# Substitutions in a minibinder against a putative gypsy-type transposase domain protein

Target, the putative gypsy-type transposase domain-containing protein from *Escallonia herrerae*: MTTLDEIGVYWDMFINGSRVPLHPFFIRVLKVYGLAPGQFSPHAWHFMSFFIHQCHKLGLNPRVRVFRWFFTICTITKQVGWYFLSRRPKAKANLSPHPPSSNHHWKERFLFVKLPKSQRSEVNNVWLAECETRACNKLREIDLSETDLEHIGKLKRAEPLESRYPLSNAQLCKCGIIFPLEPQDFANEADEEEEEEEEGKNDPDKALTKP

Starting binder, a 94-residue minibinder: MLRTFDNGQVTTYEARDREGNPVLLKIDYARDEATGELVQSGAAEVPAKLDSDDRPVPDSALPDRVYQHTFDPETGERTVRELTPEEARAFLAR

Backbone model:
């Protein structure tokens, strides 16, 4: 298996609060669902970024089971291999009550972006990965820790934030989605060799045309 | 490459398009602190070429593509407009 130093992403992911290097919470969500980053519609990144932001505002570390208590993963009709996130009914008043509308043309702007070496083994790059949404959405109260329940309670009681537009770069910096990096960090990453990894292609539709 | 300005105004990535051509992706959002309205926002795919060290640098032979996103404060609906070359140069100079 050839090691890839890039991931395929859609341009609108960045508009909706996704950044590279990926925030640890983004990586944990991808791992729990077994998906590559490009398999989420851009609107899903809006929900994830707002969740991180709201947790930060309350002094909480974002937790995946808490996130899954508020959101479900859904298949997209006629778009096999892509997924979106939907608010559970009990979450609509608390987290992202007025999300922005979806861009129907988001698939038209696709890019390959480098990952830092430290994240290449952490990010699933199997483009044909499938999430069993029914199983992934199964979350019982017995599966939640005492800390999960505490965070859920705090998030439910928090003042809802305006969510009709994406977080600003300043907001993304404050909650740690944007990391301040020096240019030399990127050059050093380019010089390092990686261990061989079990990775697939990062864009199944374009894998055959990639140099 | 990732580059962040001190105030978090612009993020720049080394990227490639679907055809494998090098591009620099720049993302910027600015907001009027008094009104909450977006004053200047956009994302630019800056066509690039590789220099002698295989580093991407802007390719001045190709136009910059900068898209301005405006969000309706009542509905949250996004409108996207491609900036003219003059508007794009002003945006990218920041």
């Amino acid at each position: 298996m050839t090691t890839l130093d890039e991931i395929g992403v859609y341009w609108d992911m960045f508009i909706n609060g996704s950044r590279v290097p990926l925030h640890p919470f983004f990586i944990r969500v991808l791992k729990v669902y077994g998906l590559a980053p490009g398999q989420f519609s851009p609107h899903a990144w809006h929900f994830m970024s707002f969740f991180i932001h709201q947790c930060h505002k309350l002094g909480l570390n974002p937790r995946v089971r808490v996130f899954r208590w508020f959101f479900t993963i859904c298949t997209i009709t006629k778009q096999v291999g892509w997924y979106f996130l939907s608010r559970r009914p009990k979450a609509k008043a608390n987290l992202s009550p007025h999300p922005p509308s979806s861009n129907h043309h988001w698939k038209e702007r696709f890019l390959f972006v480098k990952l830092p070496k430290s994240q290449r083994s952490e990010v699933n790059n199997v483009w044909l990965a499938e999430c069993e949404t029914r199983a992934c959405n199964k979350l019982r109260e017995i599966d939640l820790s005492e800390t999960d329940l505490e965070h859920i309670g705090k998030l439910k009681r928090a003042e809802p934030l305006e969510s009709r537009y994406p977080l600003s770069n300043a907001q993304l910096c404050k909650c740690g989605i944007i990391f301040p990096l020096e240019p030399q960090d990127f050059a050093n990453e380019a010089d390092e060799e990686e261990e061989e990894e079990e990775e697939g292609k990062n864009d199944p539709d374009k894998a055959l045309t990639k140099p | 490459m990732l580059r962040t300005f001190d105030n978090g105004q612009v993020t720049t990535y080394e990227a490639r398009d679907r055809e494998g051509n090098p591009v620099l992706l720049k993302i910027d959002y600015a907001r009027d602190e008094a009104t909450g309205e977006l004053v200047q926002s956009g994302a630019a795919e800056v066509p690039a070429k590789l220099d002698s060290d295989d580093r991407p640098v802007p390719d001045s032979a190709l136009p910059d593509r900068v898209y301005q996103h405006t969000f309706d404060p009542e509905t949250g609906e996004r409108t996207v407009r491609e900036l003219t070359p003059e508007e794009a140069r002003a945006f990218l100079a920041r």

## The site and the starting contacts

The structures and outcomes below were all computed; none was measured in a laboratory.

The target surface combined a helix carrying W11, F14 and I15, a strand running from F110 to K114, and loops that included P100 and the stretch from S163 to S168. It offered greasy and aromatic surface, ringed by charged residues such as E6, D12, R109 and K114.

The binder met it mostly with strands. In the starting model, binder L25 packed against target W11, F14 and L111, while binder Y13 packed on F14, V20 and V113. Around them, binder E14 formed a salt bridge with target K114, R16 with E6, E45 with R109, and R78 with D12. Each round below tested one or two substitutions on the baseline, meaning the best design so far.

## Round 1: I27R and E45K

I27R and E45K, on neighboring binder strands, made the modelled interaction much weaker, and the baseline stayed as it was. I27 had packed on target F14, and E45 had formed a salt bridge with target R109. The variant gave no pose reliable enough to show replacement contacts. K45 would put a positive charge where a negative one had faced R109, a plausible source of repulsion, but the two effects cannot be separated.

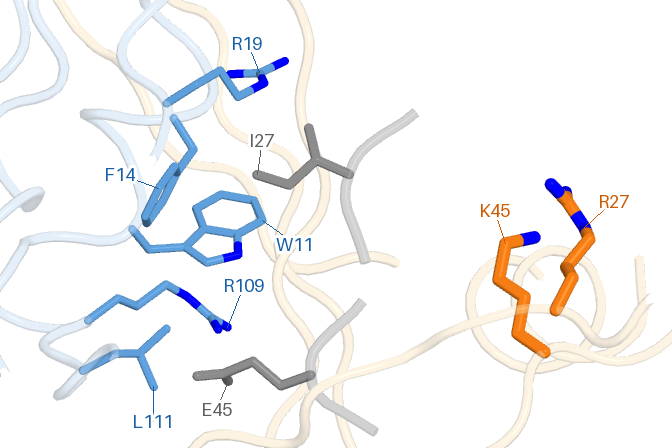
I27R and E45K laid onto the earlier design's pose, with old side chains in gray, new ones in orange, and target residues W11, F14, R19, R109 and L111 in blue. Here and below, any dashes link polar atoms that lie close in one sampled model; the text follows the consensus of the predictions, so the two can differ.

## Round 2: H69T and E74Q

H69T, on a strand, and E74Q, in a loop, left the predicted binding about where it had been, so the baseline was kept. H69 had packed on target W11 and I15; T69 only grazed I15. At position 74, the hydrogen bond to target R164 came from the binder's backbone and survived the change. That is probably why losing the glutamate's charge mattered little there.

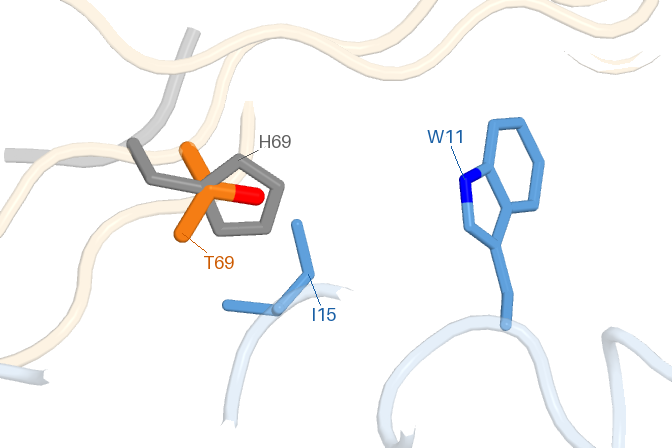
H69T, drawn with target residues W11 and I15.

## Round 3: L25K

L25K, a single substitution on the second strand, made the design far less likely to bind, by the model. The baseline did not change. L25 had packed against target W11, F14 and L111, and with K25 no dependable pose emerged. A likely reason is that lysine's charge is poorly suited to such a greasy, aromatic setting.

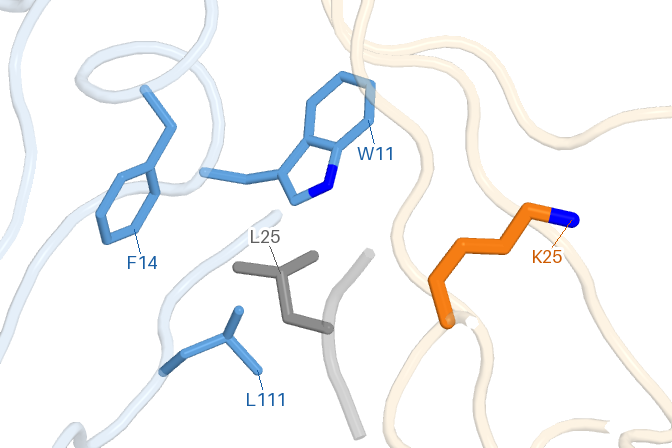
L25K laid onto the earlier design's pose, with target residues W11, F14 and L111.

## Round 4: Y29T and T79S

Y29T and T79S, on two different strands, made the modelled interaction much stronger, and the pair became the new baseline. Y29 had packed on target I15; after the binder shifted, T29 packed on L167 instead. Position 79 had no steady target contact before or after. Elsewhere, binder T11 gained a hydrogen bond to target N169, while H69 lost its packing on W11. The smaller threonine may have allowed the new placement, though the pair was never split.

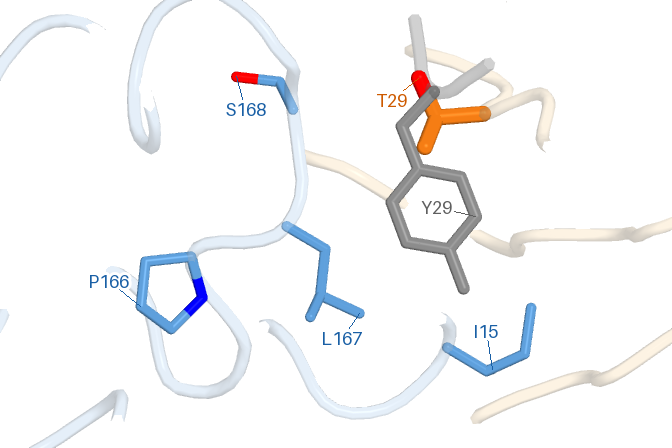
Y29T, drawn with target residues I15, P166, L167 and S168.

## Round 5: E37S

E37S, on the third strand, made the design more likely to bind, by the model, and it was carried forward. E37 had only brushed target S163, and S37 made no steady contact. Nearby, binder V39 now packed on Y165, S41 on I15 and E45 on W11, while the hydrogen bonds from G8 and T11 to N169 disappeared. Removing a charge that had no partner on the target may have helped, but the mixed contacts do not settle it.

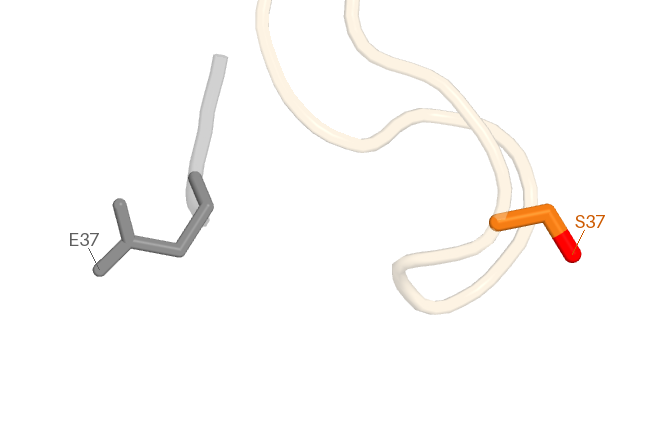
E37S, with the old binder laid onto the new pose; no target residue is close enough to be drawn.

## Round 6: T4S and D28L

With T4S in a loop and D28L on the second strand, the predicted binding grew stronger, and both joined the baseline. Neither new side chain held a steady target contact; D28 had merely skimmed N169. The pose moved, however, and binder E14 gained both packing and backbone-to-backbone hydrogen bonding with target K114. Q9 now reached N169 through its side chain rather than its backbone. The local contacts do not explain the gain, nor do they show which substitution mattered.

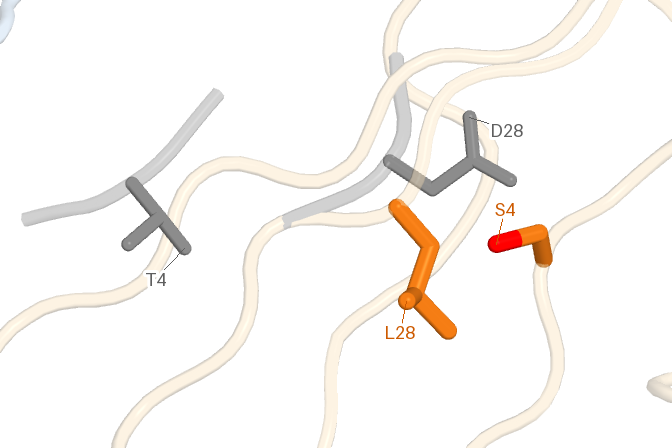
T4S and D28L, with the old binder laid onto the new pose; no target residue is close enough to be drawn.

## Round 7: E14A and A15I

E14A and A15I, side by side on the first strand, made the modelled interaction much weaker, and neither was kept. E14 had paired with target K114 through a salt bridge, packing and backbone hydrogen bonding, while A15 had packed on L111 and V113. No trustworthy pose came back for the variant. Alanine cannot form the salt bridge, which may account for part of the drop; the contribution of the bulkier I15 is unknown.

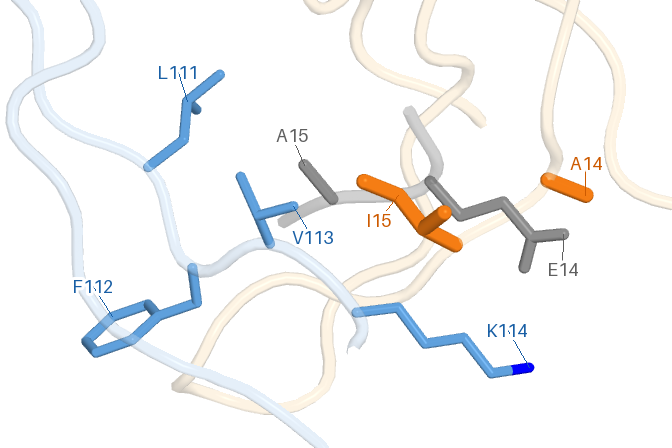
E14A and A15I laid onto the earlier design's pose, with target residues L111, F112, V113 and K114.

## Round 8: R18E and F71K

R18E, in a loop, and F71K, on the fifth strand, left the design far less likely to bind, by the model, and the baseline stood. E18 still packed on target F110, as R18 had. K71, by contrast, kept only a faint touch on Y165 after F71 had packed on both Y165 and P166. Trading an aromatic ring for a charged chain probably hurt, although R18E may have contributed too.

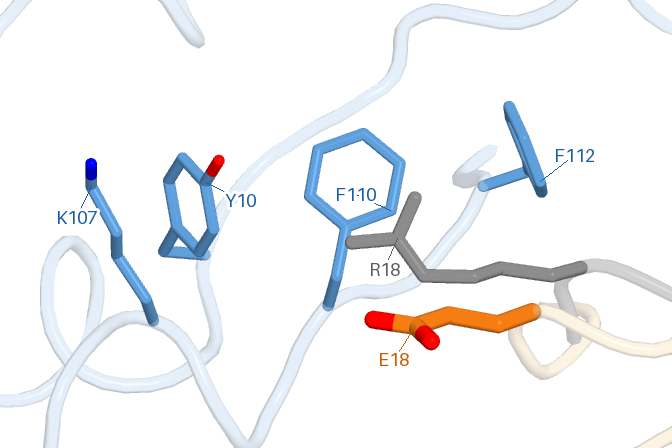
R18E, drawn with target residues Y10, K107, F110 and F112.

## Round 9: E14F and R78M

E14F and R78M, on the first and sixth strands, weakened the predicted binding, so the baseline was unchanged. F14 on the binder only grazed target K114, without the salt bridge E14 had made. R78 had hydrogen-bonded to N16 and to the backbone of I15 while packing on P100 and P166; M78 kept only the P100 packing. Both substitutions removed charged side chains that had polar partners, a plausible shared cause.

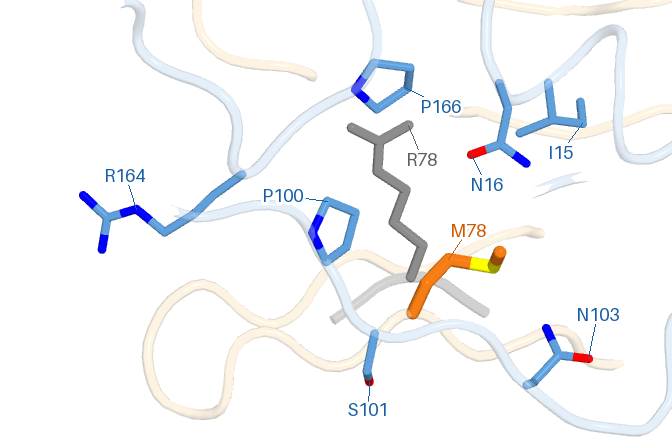
R78M, drawn with target residues I15, N16, P100, S101, N103, R164 and P166.

## Round 10: Y67H and R78L

Y67H and R78L, on the fifth and sixth strands, made the modelled interaction weaker, and neither entered the baseline. H67 preserved the packing on target W11 and R109. L78 packed on I15 but lost the hydrogen bonds to N16 and the I15 backbone, along with the packing on P100 and P166. Leucine's side chain cannot form hydrogen bonds, which fits the decline without ruling out a cost from Y67H.

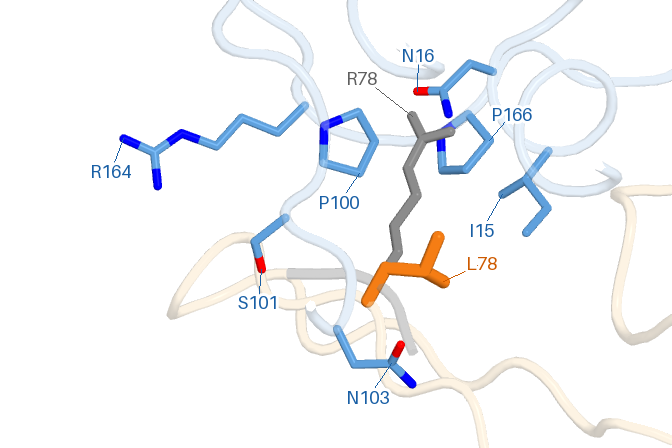
R78L, drawn with target residues I15, N16, P100, S101, N103, R164 and P166.

## Round 11: T75D

T75D, a lone loop substitution, made the design less likely to bind, by the model, and was not adopted. T75 had barely met target R164; D75 touched R164 and P99 just as lightly. An acid near an arginine might look promising, but no salt bridge appeared. The pose shifted instead, and binder E14 lost its packing and backbone pairing with K114. Those distant losses fit the result better than anything at position 75.

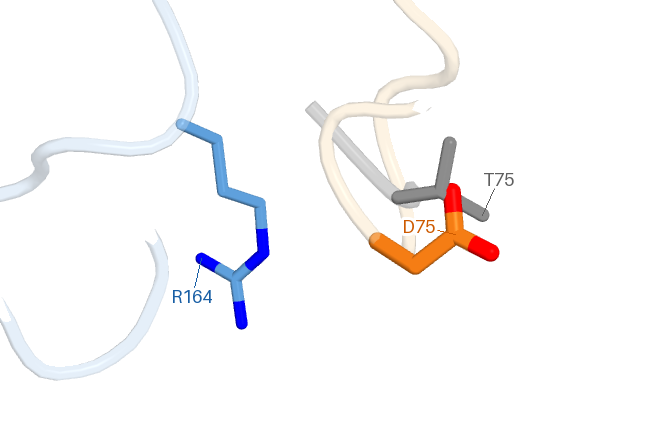
T75D, drawn with target residue R164.

## Round 12: Y13M and P73E

Y13M, on the first strand, and P73E, in a loop, made the modelled interaction much weaker, leaving the baseline in place. Y13 had packed on target F14, V20 and V113 and hydrogen-bonded to the backbone of V20. M13 packed on F14, V20 and R19, but without that bond, since methionine has no hydroxyl. P73's packing on Y165 also shrank to a light touch with E73, so the blame cannot be divided.

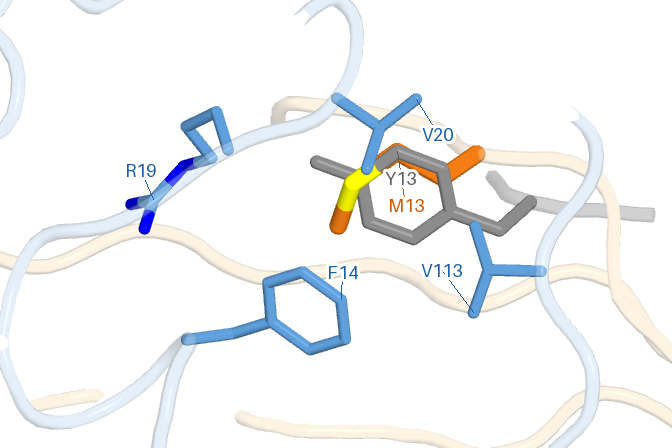
Y13M, drawn with target residues F14, R19, V20 and V113.

## Round 13: Y13F and S37D

Y13F and S37D, on the first and third strands, weakened the predicted binding, and the baseline held. F13 kept an aromatic ring against target F14 and V20 and added R19, but lost V113 and the hydrogen bond to V20's backbone. D37 packed on S168, where S37 had barely reached. The missing tyrosine hydroxyl is one likely cost; the new charge at position 37 may be another.

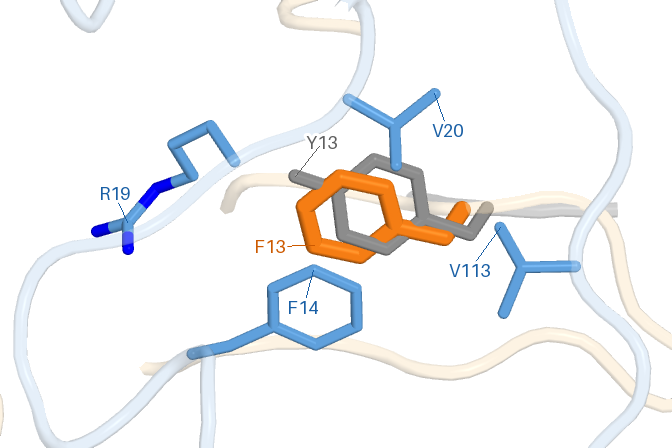
Y13F, drawn with target residues F14, R19, V20 and V113.

## Round 14: L25Y and V39G

L25Y and V39G, on the second and third strands, made the design far less likely to bind, by the model, and were left out of the baseline. Y25 still packed on target W11, F14 and L111, so its contact list alone does not explain the fall. G39, having no side chain beyond hydrogen, lost V39's packing on S168. Tyrosine's extra bulk may also have disturbed the fit, as the pose shifted.

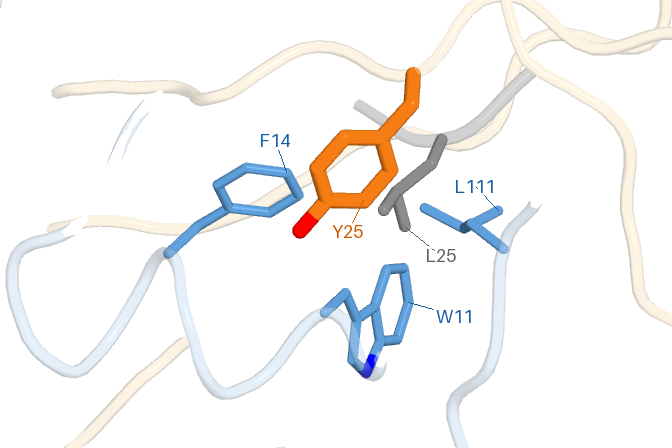
L25Y, drawn with target residues W11, F14 and L111.

## Round 15: V39S and T75Y

V39S, on the third strand, and T75Y, in a loop, made the modelled interaction weaker, and the baseline remained. S39 lost the packing on target S168, perhaps because serine is smaller and less greasy than valine. Y75 touched R164 no more than T75 had. The pose also moved, costing binder E14 its packing and backbone pairing with K114, and the round does not separate the two substitutions.

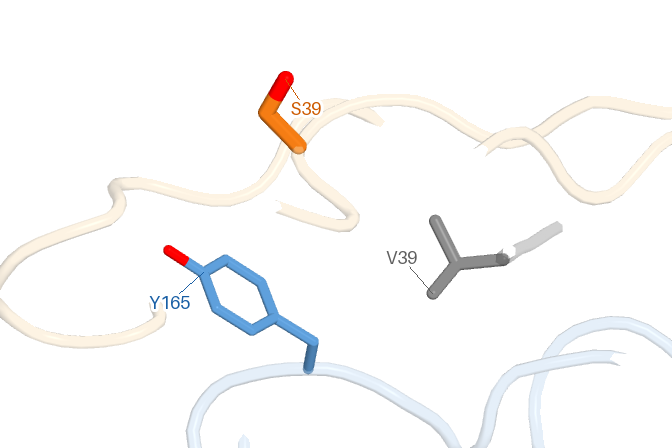
V39S, with the old binder laid onto the new pose and target residue Y165 drawn.

## Round 16: L25V

L25V, tested alone on the second strand, made the predicted binding much weaker, and L25 stayed in the baseline. V25 still packed on target W11 and L111 but no longer on F14. Valine is greasy like leucine but shorter, so the lost reach is a reasonable explanation. The shifted pose also lost binder V23's packing on L111 and L38's backbone pairing with N169.

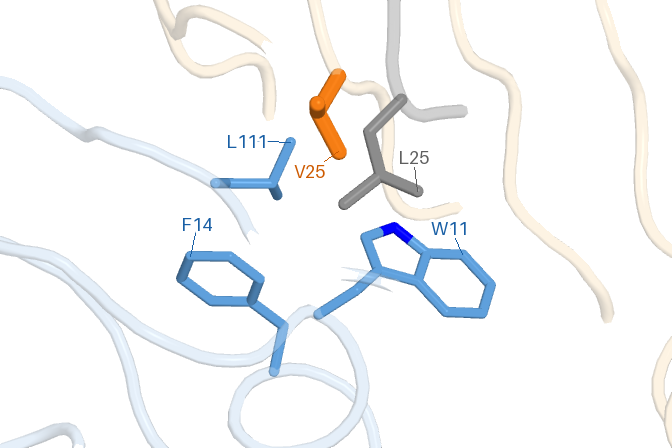
L25V, drawn with target residues W11, F14 and L111.

## Round 17: P56V

P56V, a lone substitution on the fourth strand, left the design less likely to bind, by the model, and was not carried forward. Neither P56 nor V56 made a steady target contact, so any effect must have been indirect. Proline restricts the backbone more than valine does, which may have helped hold the binder's shape. In the shifted pose, E14 lost its packing and backbone pairing with target K114.

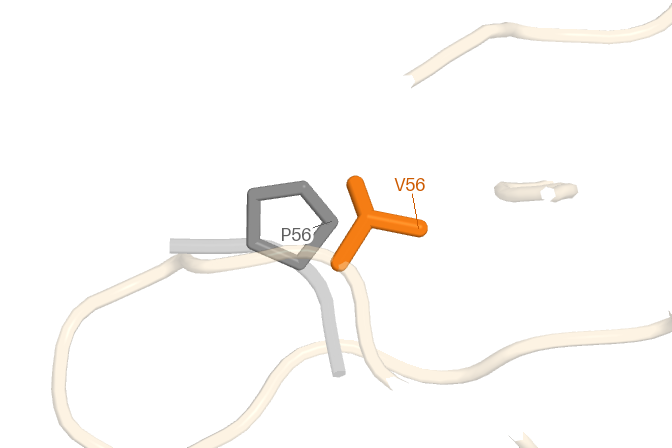
P56V; no target residue is close enough to be drawn.

## Round 18: E14D and R16F

E14D and R16F, both on the first strand, made the modelled interaction weaker, and the baseline was retained. D14 kept the negative charge but, being shorter than glutamate, only brushed target F112, V113 and K114, with no salt bridge. F16 kept the packing on E6 and the backbone pairing with F112, yet lost R16's salt bridge with E6. Both changes cost a charge pairing, and their shares are unknown.

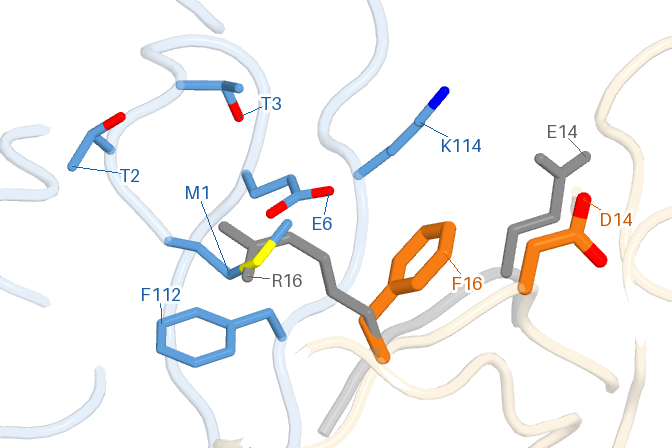
E14D and R16F, drawn with target residues M1, T2, T3, E6, F112 and K114.

## The best design

The best design was the baseline set in round 6, carrying T4S, D28L, Y29T, E37S and T79S. Its modelled interaction was much stronger than the starting design's.

Best design: MLRSFDNGQVTTYEARDREGNPVLLKILTARDEATGSLVQSGAAEVPAKLDSDDRPVPDSALPDRVYQHTFDPETGERSVRELTPEEARAFLAR

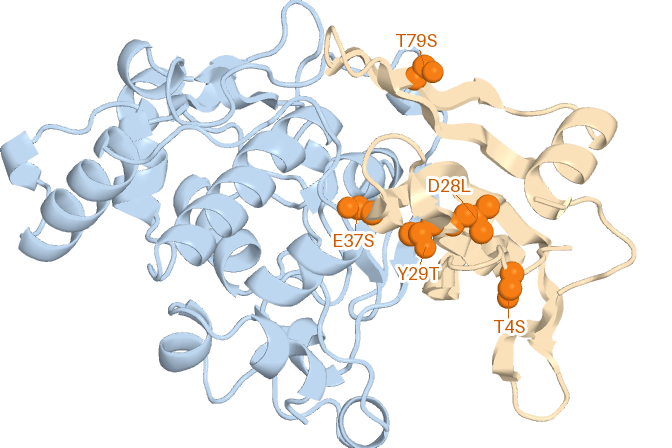
The whole complex of the best design, with the target in pale blue, the binder in pale orange, and side chains that differ from the start as orange spheres.

## What this target wants from a binder

The predictions favor a greasy center. Position 25 gave the clearest lesson: leucine, packed on target W11, F14 and L111, outranked lysine and valine in single tests, and tyrosine in a paired one. Here, both greasiness and size appear to matter. I27, F71 and V39 also supply nonpolar packing, though their replacements were tested only in pairs.

At position 13, the predictions favor tyrosine, which combines an aromatic ring with a hydrogen bond to V20's backbone. Around the center, they favor charges that match their partners: glutamate at 14 for K114, and arginine at 16 for E6. Arginine at 78 suits the polar groups of I15 and N16 as well as the nearby prolines. Every replacement at these positions ranked lower, but always alongside a second substitution.

Other positions depend on the pose. Serine at 37 was favored over glutamate in a single test, while threonine at 29 arrived with T79S. The model also preferred T75 to aspartate and P56 to valine, although neither residue holds a strong contact. Position 69 seemed more tolerant.

What the predictions advise against is a charge in the greasy center, a shortened or neutral side chain at 14, and the assumption that an opposite charge near R164 will form a salt bridge. They also suggest checking the whole pose after each substitution, because residues far from the target can still shift it.